Designing a helical binder for a VapC family toxin

The chosen site on this target, a VapC family toxin from a type II toxin-antitoxin system of Actinomycetes, mixes exposed hydrophobic side chains with arginines, lysines and polar strand residues. A binder must cover the nonpolar surface without stranding the charged and hydrogen-bonding groups beside it. The starting binder has 78 residues and approaches with two helices.

Target sequence: MSKRTGEHGQPPLRIFVLDCEALSLAVRGDRKMIAWLDLAARGQAEVVTSPMTVVEAYDGRITEQRWDWVLSRLNVADIGKDHAREARRLLADAKLHGHKYAIDAVLAVIARQQKGQVTVFTSDVDDLERLVPDTIVVKKV

Starting binder: NDLAEERERLYAEFVALWDELDRLQDIAKAQGASAVEPEFEEVEERLDRVVDKLAKVNRELAEVEEEQRREQERRLQQ

Predicted complex (target, then binder):
């Protein structure tokens, strides 16, 4: 189903990729992170994360209604063994240990696969910048 | 009503700034990222401020809507 463009014509697709801290902010109701999600929902961006990031962000104090609200506004990407192989390669190139950076590496693979203008929202800008090319914007949350 | 109008103005400002980022990215692809770095940083800062203002307006609107909902519930219980 084609999407009709609004006042800005036919914009390039924007992709917001959320790491664990960004997702945690969203589920805790951080006002600024929620505003970014609202902007995306109004057609300004697609929001993507990793299934491992969803697992990592788990917090038992958050209601299922809140989890459902946040998850309905984003796409949790499928991952398989090819993602794992590529993530290992990114870690090796960056000289990072898997036990600490495995989830970020998988997220970086997902970000590299998106077609459009990608922004990764993270608390660890330096770490993510080592895993993605310069064409991917890394924004601190 | 005044809050909703401010929210729509902020959305329009966000869209305009987003369009400017798209233009700067096209220039960067053609001429290199250093050609637009100061303009890109300035637009990013303005976007951040718009998002901050939206977060405040959204919170204020949610408070107004919650009070209206509670008032409606009181009337239905009479």

All structures and binding effects described here are computed, and none is measured. Each mutant is made from, and compared with, the working design, meaning the best one so far. Substitutions are always in the binder.

Grafting Phe14Trp and Leu54Val onto the starting design improves its predicted grip. On the first helix, tryptophan keeps phenylalanine's contacts with the target's Trp36 and Leu39 and reaches Phe16 in place of Gln44. On the second, valine adds the target's Ala35 to an existing contact with Leu39. Fuller hydrophobic coverage is a plausible cause, though neither substitution can be credited alone. Both are carried forward.

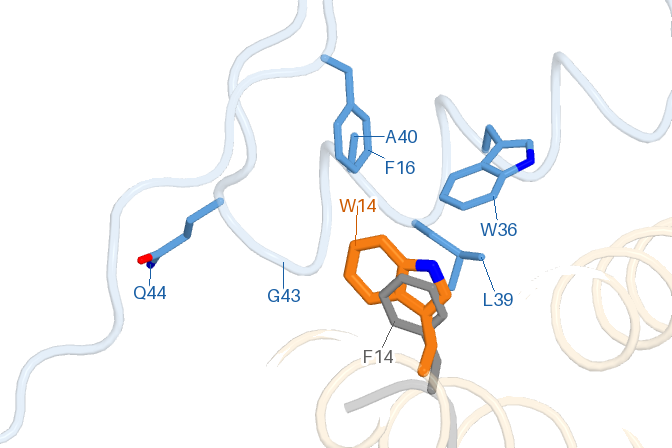
Phe14Trp near the target's Phe16, Trp36 and Leu39, with the old side chain gray, the new one orange and target residues blue. Here and below, any dashes link polar atoms that lie close in one sampled model; only those that persist from model to model count as bonds in the text.

As a result of Asp19Asn, Arg59Ala and Leu76Tyr, predicted affinity increases. Binder residue 19 trades a salt bridge with the target's Arg14 for a hydrogen bond, and residue 76 makes no lasting contact in either form. Alanine at 59 still lies against the target's Arg31 but brings no positive charge, so relief of repulsion may explain the gain. All three enter the working design.

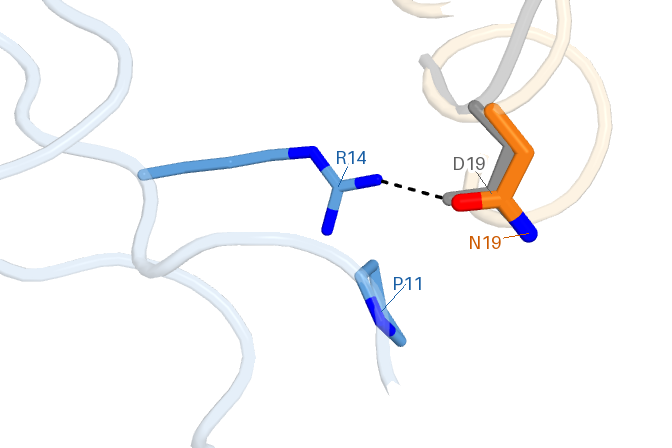
Asp19Asn beside the target's Pro11 and Arg14.

Introducing Tyr11Lys and Trp14Tyr leaves computed affinity about level. Lysine only grazes the target's Arg42, where tyrosine rested on both it and Leu39. The smaller ring at 14 loses the target's Phe16 but retains Trp36 and Leu39, which may be enough. Neither substitution is kept.

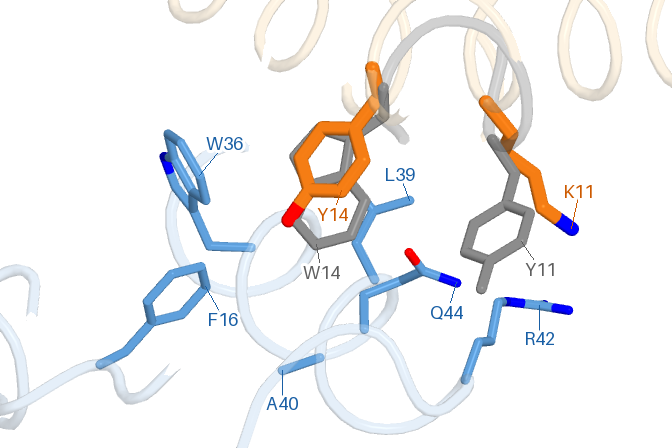
Tyr11Lys and Trp14Tyr with the target's Phe16, Trp36, Leu39 and Arg42.

What Asp22Gly and Asp26Asn produce is essentially unaltered binding in the model. Glycine gives up a salt bridge with the target's Arg14, while binder residue 26 has no steady partner before or after. The bridge seems dispensable, perhaps because water competes for it. The working design stands.

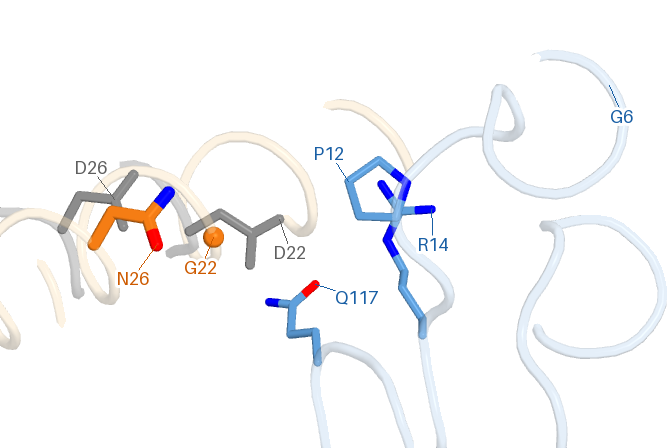
Asp22Gly and Asp26Asn near the target's Pro12, Arg14 and Gln117.

Grafting on Glu8Asn and Ala55Pro greatly loosens the predicted grip. The binder's Glu8 had paired with the target's Arg42, and its Ala55 had sat against Arg31. The mutant cannot be placed reliably, so its contacts offer no explanation. Proline lacks the amide hydrogen that a helix needs and is the likelier culprit, but both are discarded.

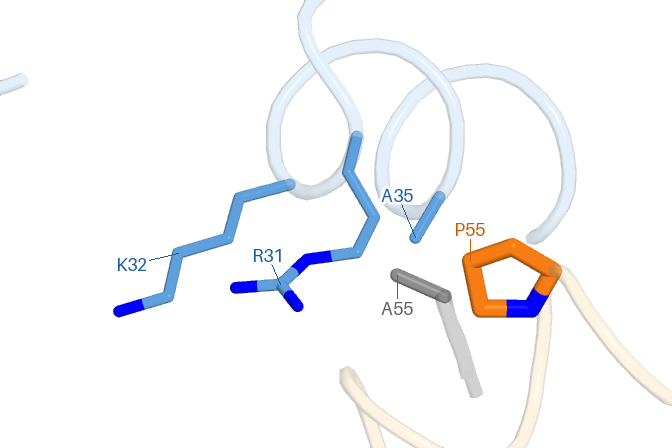
Ala55Pro beside the target's Arg31, Lys32 and Ala35.

With Gln25Arg and Asn58Leu, predicted affinity rises. Glutamine scarcely reached the target's strands, whereas arginine lies on Val137 and hydrogen bonds to Thr119 and the backbone of Val118. Leucine exchanges a hydrogen bond to the target's Asp38 for packing against it and Ala35, and the binder's Arg7 now pairs with that aspartate. Either site could supply the gain, and both substitutions are adopted.

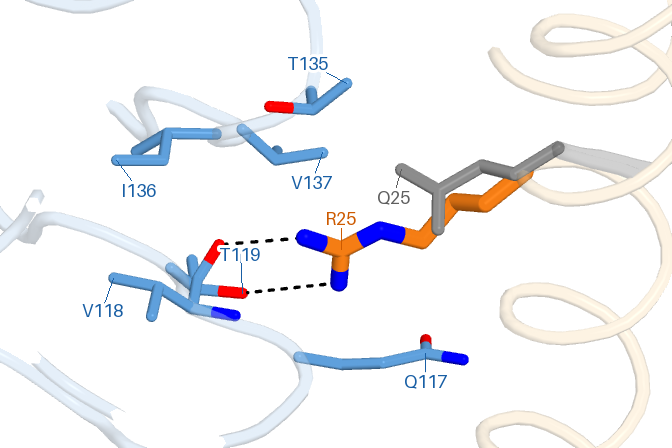
Gln25Arg with the target's Val118, Thr119 and Val137.

Introducing Arg25Trp and Asp48Gln sharply lowers computed affinity. Tryptophan rests on the target's Thr135 and makes none of arginine's hydrogen bonds, while glutamine forfeits the salt bridge from the second helix to the target's Lys139. Polar anchoring thus appears to fail on both helices, and the pair is rejected.

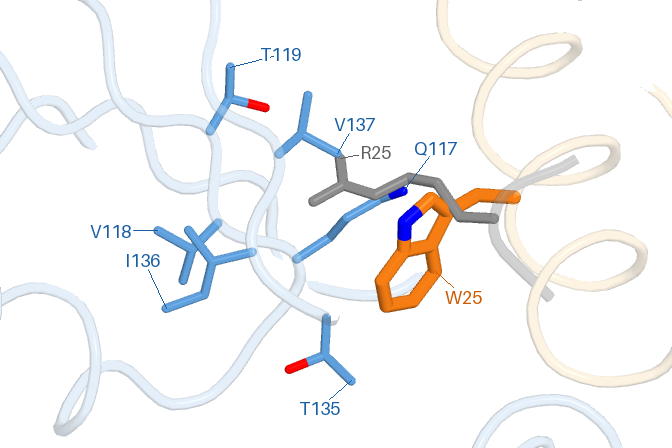
Arg25Trp near the target's Val118, Thr119, Thr135 and Val137.

Trp18Met alone produces tighter predicted binding. Methionine touches the same target residues as tryptophan did, Arg14, Phe16 and Trp36, so the contacts do not account for the gain. A slimmer, flexible chain may settle more easily beside the binder's bulky Trp14. It joins the working design.

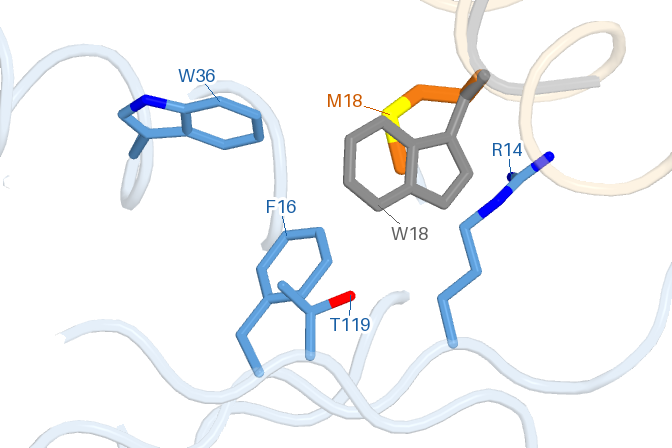
Trp18Met among the target's Arg14, Phe16 and Trp36.

Grafting on Glu44Asp leaves the modelled grip much the same. The shorter acid on the second helix still pairs with the target's Lys139, whose flexibility presumably absorbs the difference. Glutamate is retained.

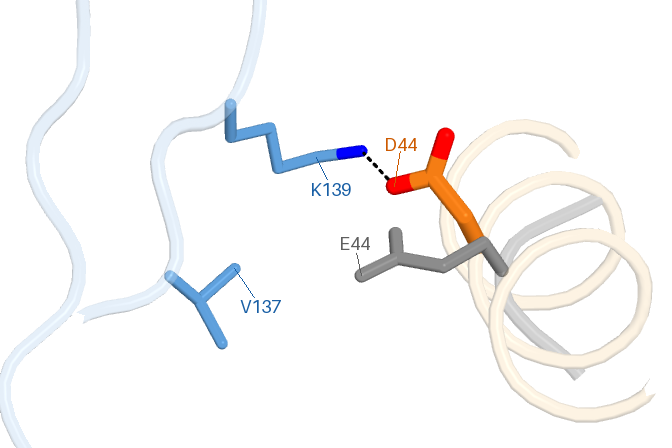
Glu44Asp near the target's Val137 and Lys139.

Following Arg7Tyr and Asp22Tyr, predicted affinity holds. Tyrosine at 7 replaces the salt bridge to the target's Asp38 with a hydrogen bond and packs against Arg42. Tyrosine at 22 leaves the target's Arg14 to bond with Val118 and Thr119, while the binder's Arg25 loses Gln117. The new contacts may merely offset the old, and neither substitution is kept.

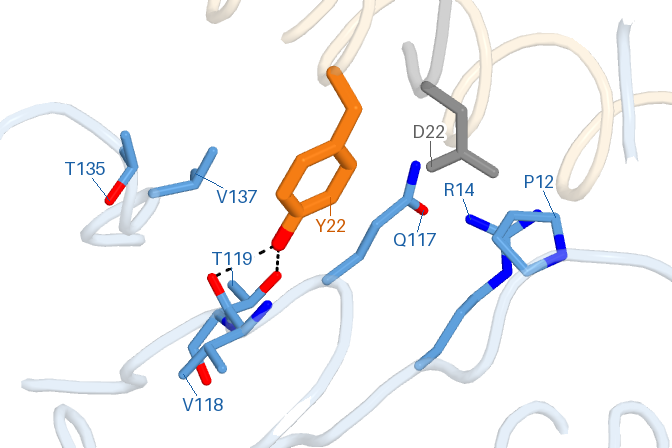
Asp22Tyr with the target's Arg14, Gln117, Val118, Thr119 and Val137.

Introducing Arg7Leu and Arg25Phe lowers expected affinity. Leucine packs on the target's Arg42 but cannot pair with Asp38. Phenylalanine preserves contact with the target's Val137 yet abandons arginine's hydrogen bonds, by now extending to Gln117 and the Thr135 backbone. Nonpolar contact seems a poor replacement here, and both arginines stay.

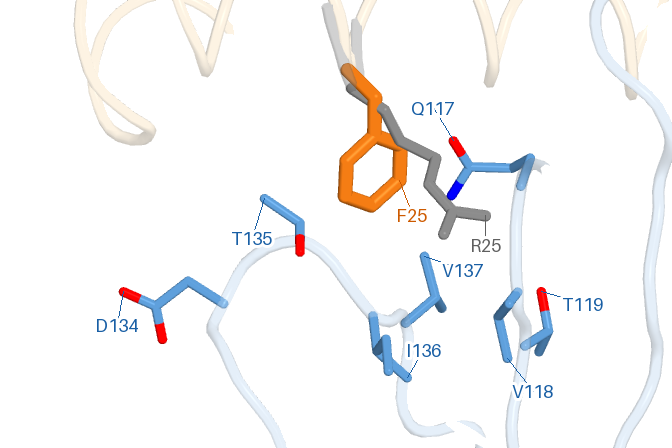
Arg25Phe beside the target's Gln117, Thr119, Thr135 and Val137.

What Arg25Lys and Val51Thr produce is far weaker predicted binding. Lysine keeps the charge and the contact with the target's Val137, but loses the hydrogen bonds that arginine's broad guanidinium group supplied. Threonine still meets the target's Lys32 and Trp36, though it puts a hydroxyl where a methyl packed. Either could be costly, and both are dropped.

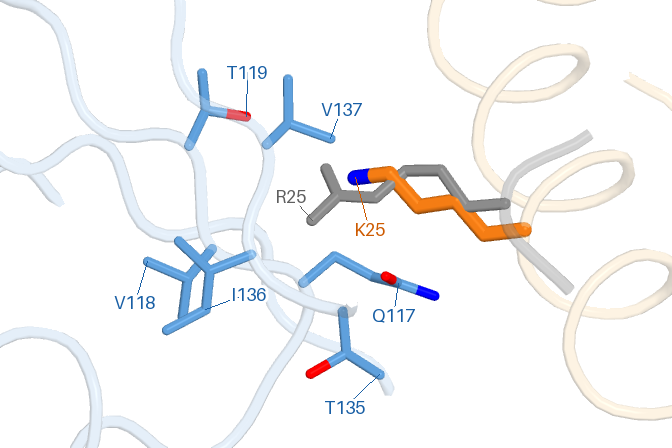
Arg25Lys near the target's Gln117, Val118, Thr119 and Val137.

Grafting on Tyr11Thr, Leu47Ile and Arg74Asn leaves the computed grip about unchanged. Threonine loses tyrosine's hydrogen bond to the target's Arg42 backbone but packs against Leu39 and Arg42. Isoleucine covers the target's Trp36 as leucine did, and residue 74 stays out of contact. The salt bridges of binder residues 8 and 44 lapse without evident cost. None of the three is adopted.

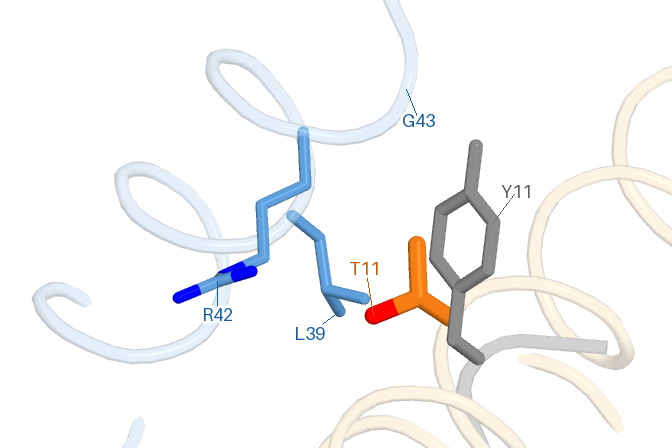
Tyr11Thr with the target's Leu39, Arg42 and Gly43.

As a result of Glu8Arg, Leu47Phe and Asp48Tyr, predicted affinity falls steeply. Salt bridges to the target's Arg42 and Lys139 disappear, and the binder now presents a positive charge near the former. Both new rings lie against the target's Trp36, while the binder's Arg25 loses its bonds to Val118 and Thr119, suggesting that the added bulk shifts the binder. The mutant is set aside.

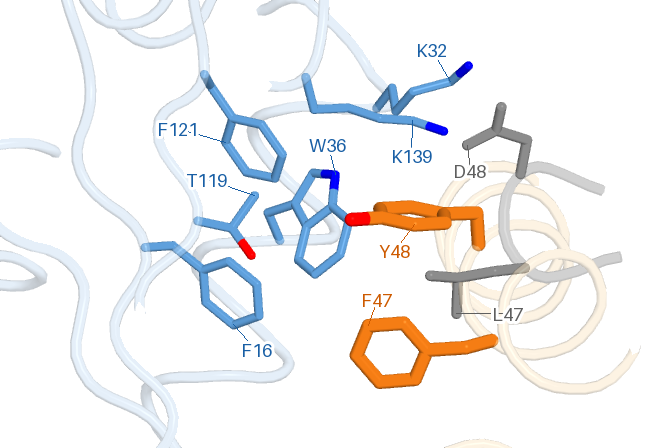
Leu47Phe and Asp48Tyr near the target's Lys32, Trp36 and Lys139.

Introducing Leu47Lys and Asp52Tyr greatly reduces modelled affinity. Lysine still lies on the target's Trp36 but brings a like charge close to Lys139. Tyrosine gives up a salt bridge with the target's Lys32 and finds no lasting partner, and the binder's Arg25 again loses hydrogen bonds. Poorer charge matching is a reasonable inference, and neither substitution survives.

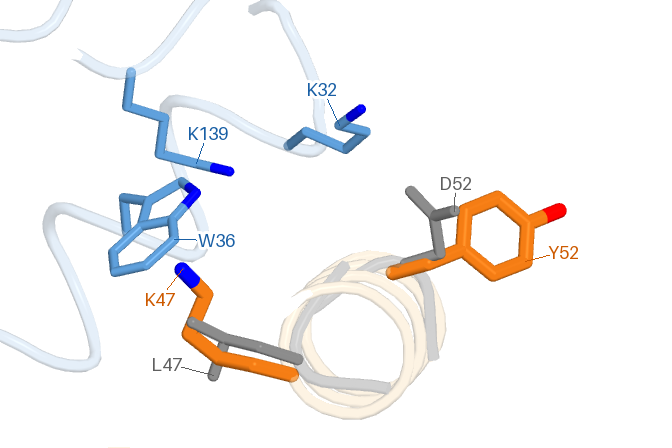
Leu47Lys and Asp52Tyr with the target's Lys32, Trp36 and Lys139.

Trp14Val and Glu44Asp together produce much weaker predicted binding. Glu44Asp was neutral alone and still pairs with the target's Lys139, which points to the valine. It touches the target's Trp36 and Leu39 but misses Phe16. Since tyrosine also missed Phe16 and was tolerated, the likely problem is lost aromatic bulk. The working design is unchanged.

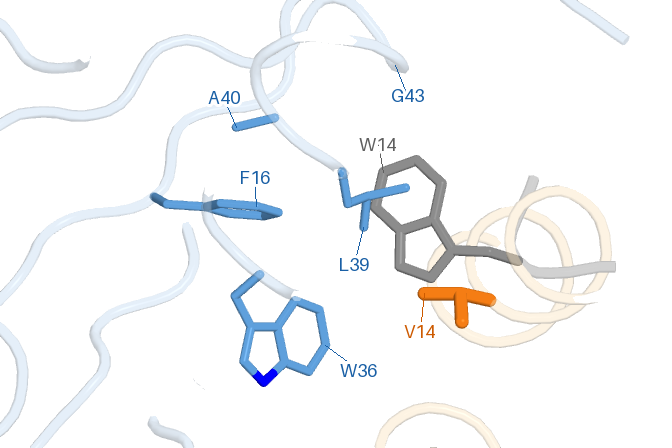
Trp14Val among the target's Phe16, Trp36 and Leu39.

Grafting on Arg25Glu and Asp48Ser loosens the predicted grip. Glutamate cannot donate arginine's hydrogen bonds and only brushes the target's Asp134, Thr135 and Val137. Serine exchanges the bridge with the target's Lys139 for a hydrogen bond to Lys32, which apparently does not compensate. Both are rejected.

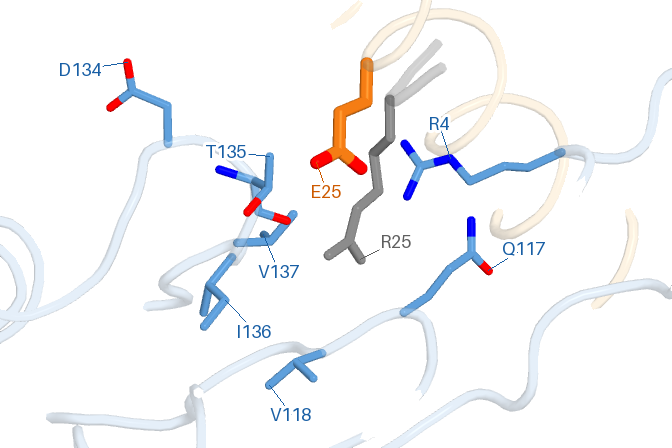
Arg25Glu near the target's Asp134, Thr135 and Val137.

With Asp22Ser, computed affinity holds. Serine replaces the salt bridge to the target's Arg14 with hydrogen bonds to it and Gln117, and touches Pro12. As with glycine and tyrosine, the position appears permissive. Aspartate stays.

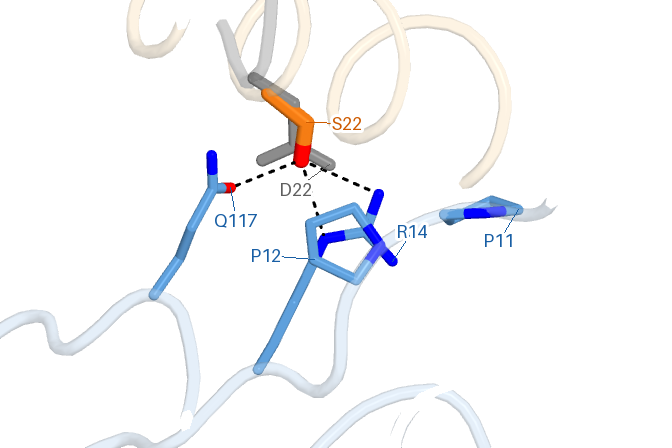
Asp22Ser with the target's Pro12, Arg14 and Gln117.

The best design overall therefore carries Phe14Trp, Trp18Met, Asp19Asn, Gln25Arg, Leu54Val, Asn58Leu, Arg59Ala and Leu76Tyr. It is predicted to bind far better than the start, through a confidently modelled interface.

Final binder: NDLAEERERLYAEWVALMNELDRLRDIAKAQGASAVEPEFEEVEERLDRVVDKVAKVLAELAEVEEEQRREQERRYQQ

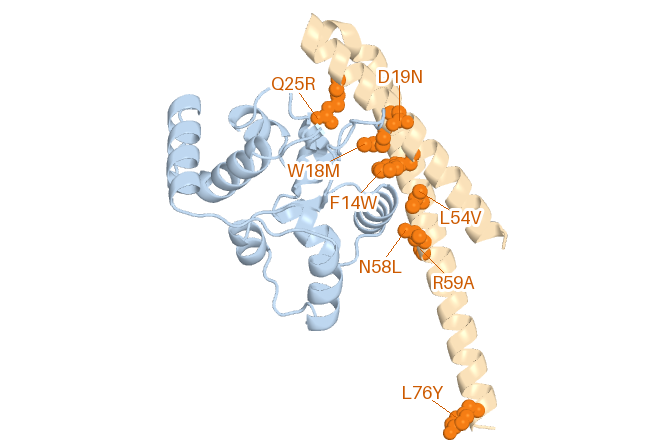
The final complex, with the target pale blue, the binder pale orange and side chains that differ from the start as orange spheres.

The predictions favor a hydrophobic center over the target's Phe16, Trp36 and Leu39, with an aromatic residue at binder position 14, methionine at 18, and aliphatic side chains at 47, 51, 54 and 58. At one edge they favor arginine at 25, bonding to the target's strands, since every mutant that replaces it fares worse. Acids at 48 and 52 suit the target's Lys139 and Lys32, and a neutral residue at 59 suits Arg31. These preferences mostly rest on combined substitutions, whereas the gain from methionine is isolated. Binder positions 11 and 22 tolerate variety, and 44 accepts either acid. The predictions argue against a small side chain at 14, proline within a contacting helix, added aromatic bulk at 47 and 48, and new positive charge facing the target's lysines and arginines.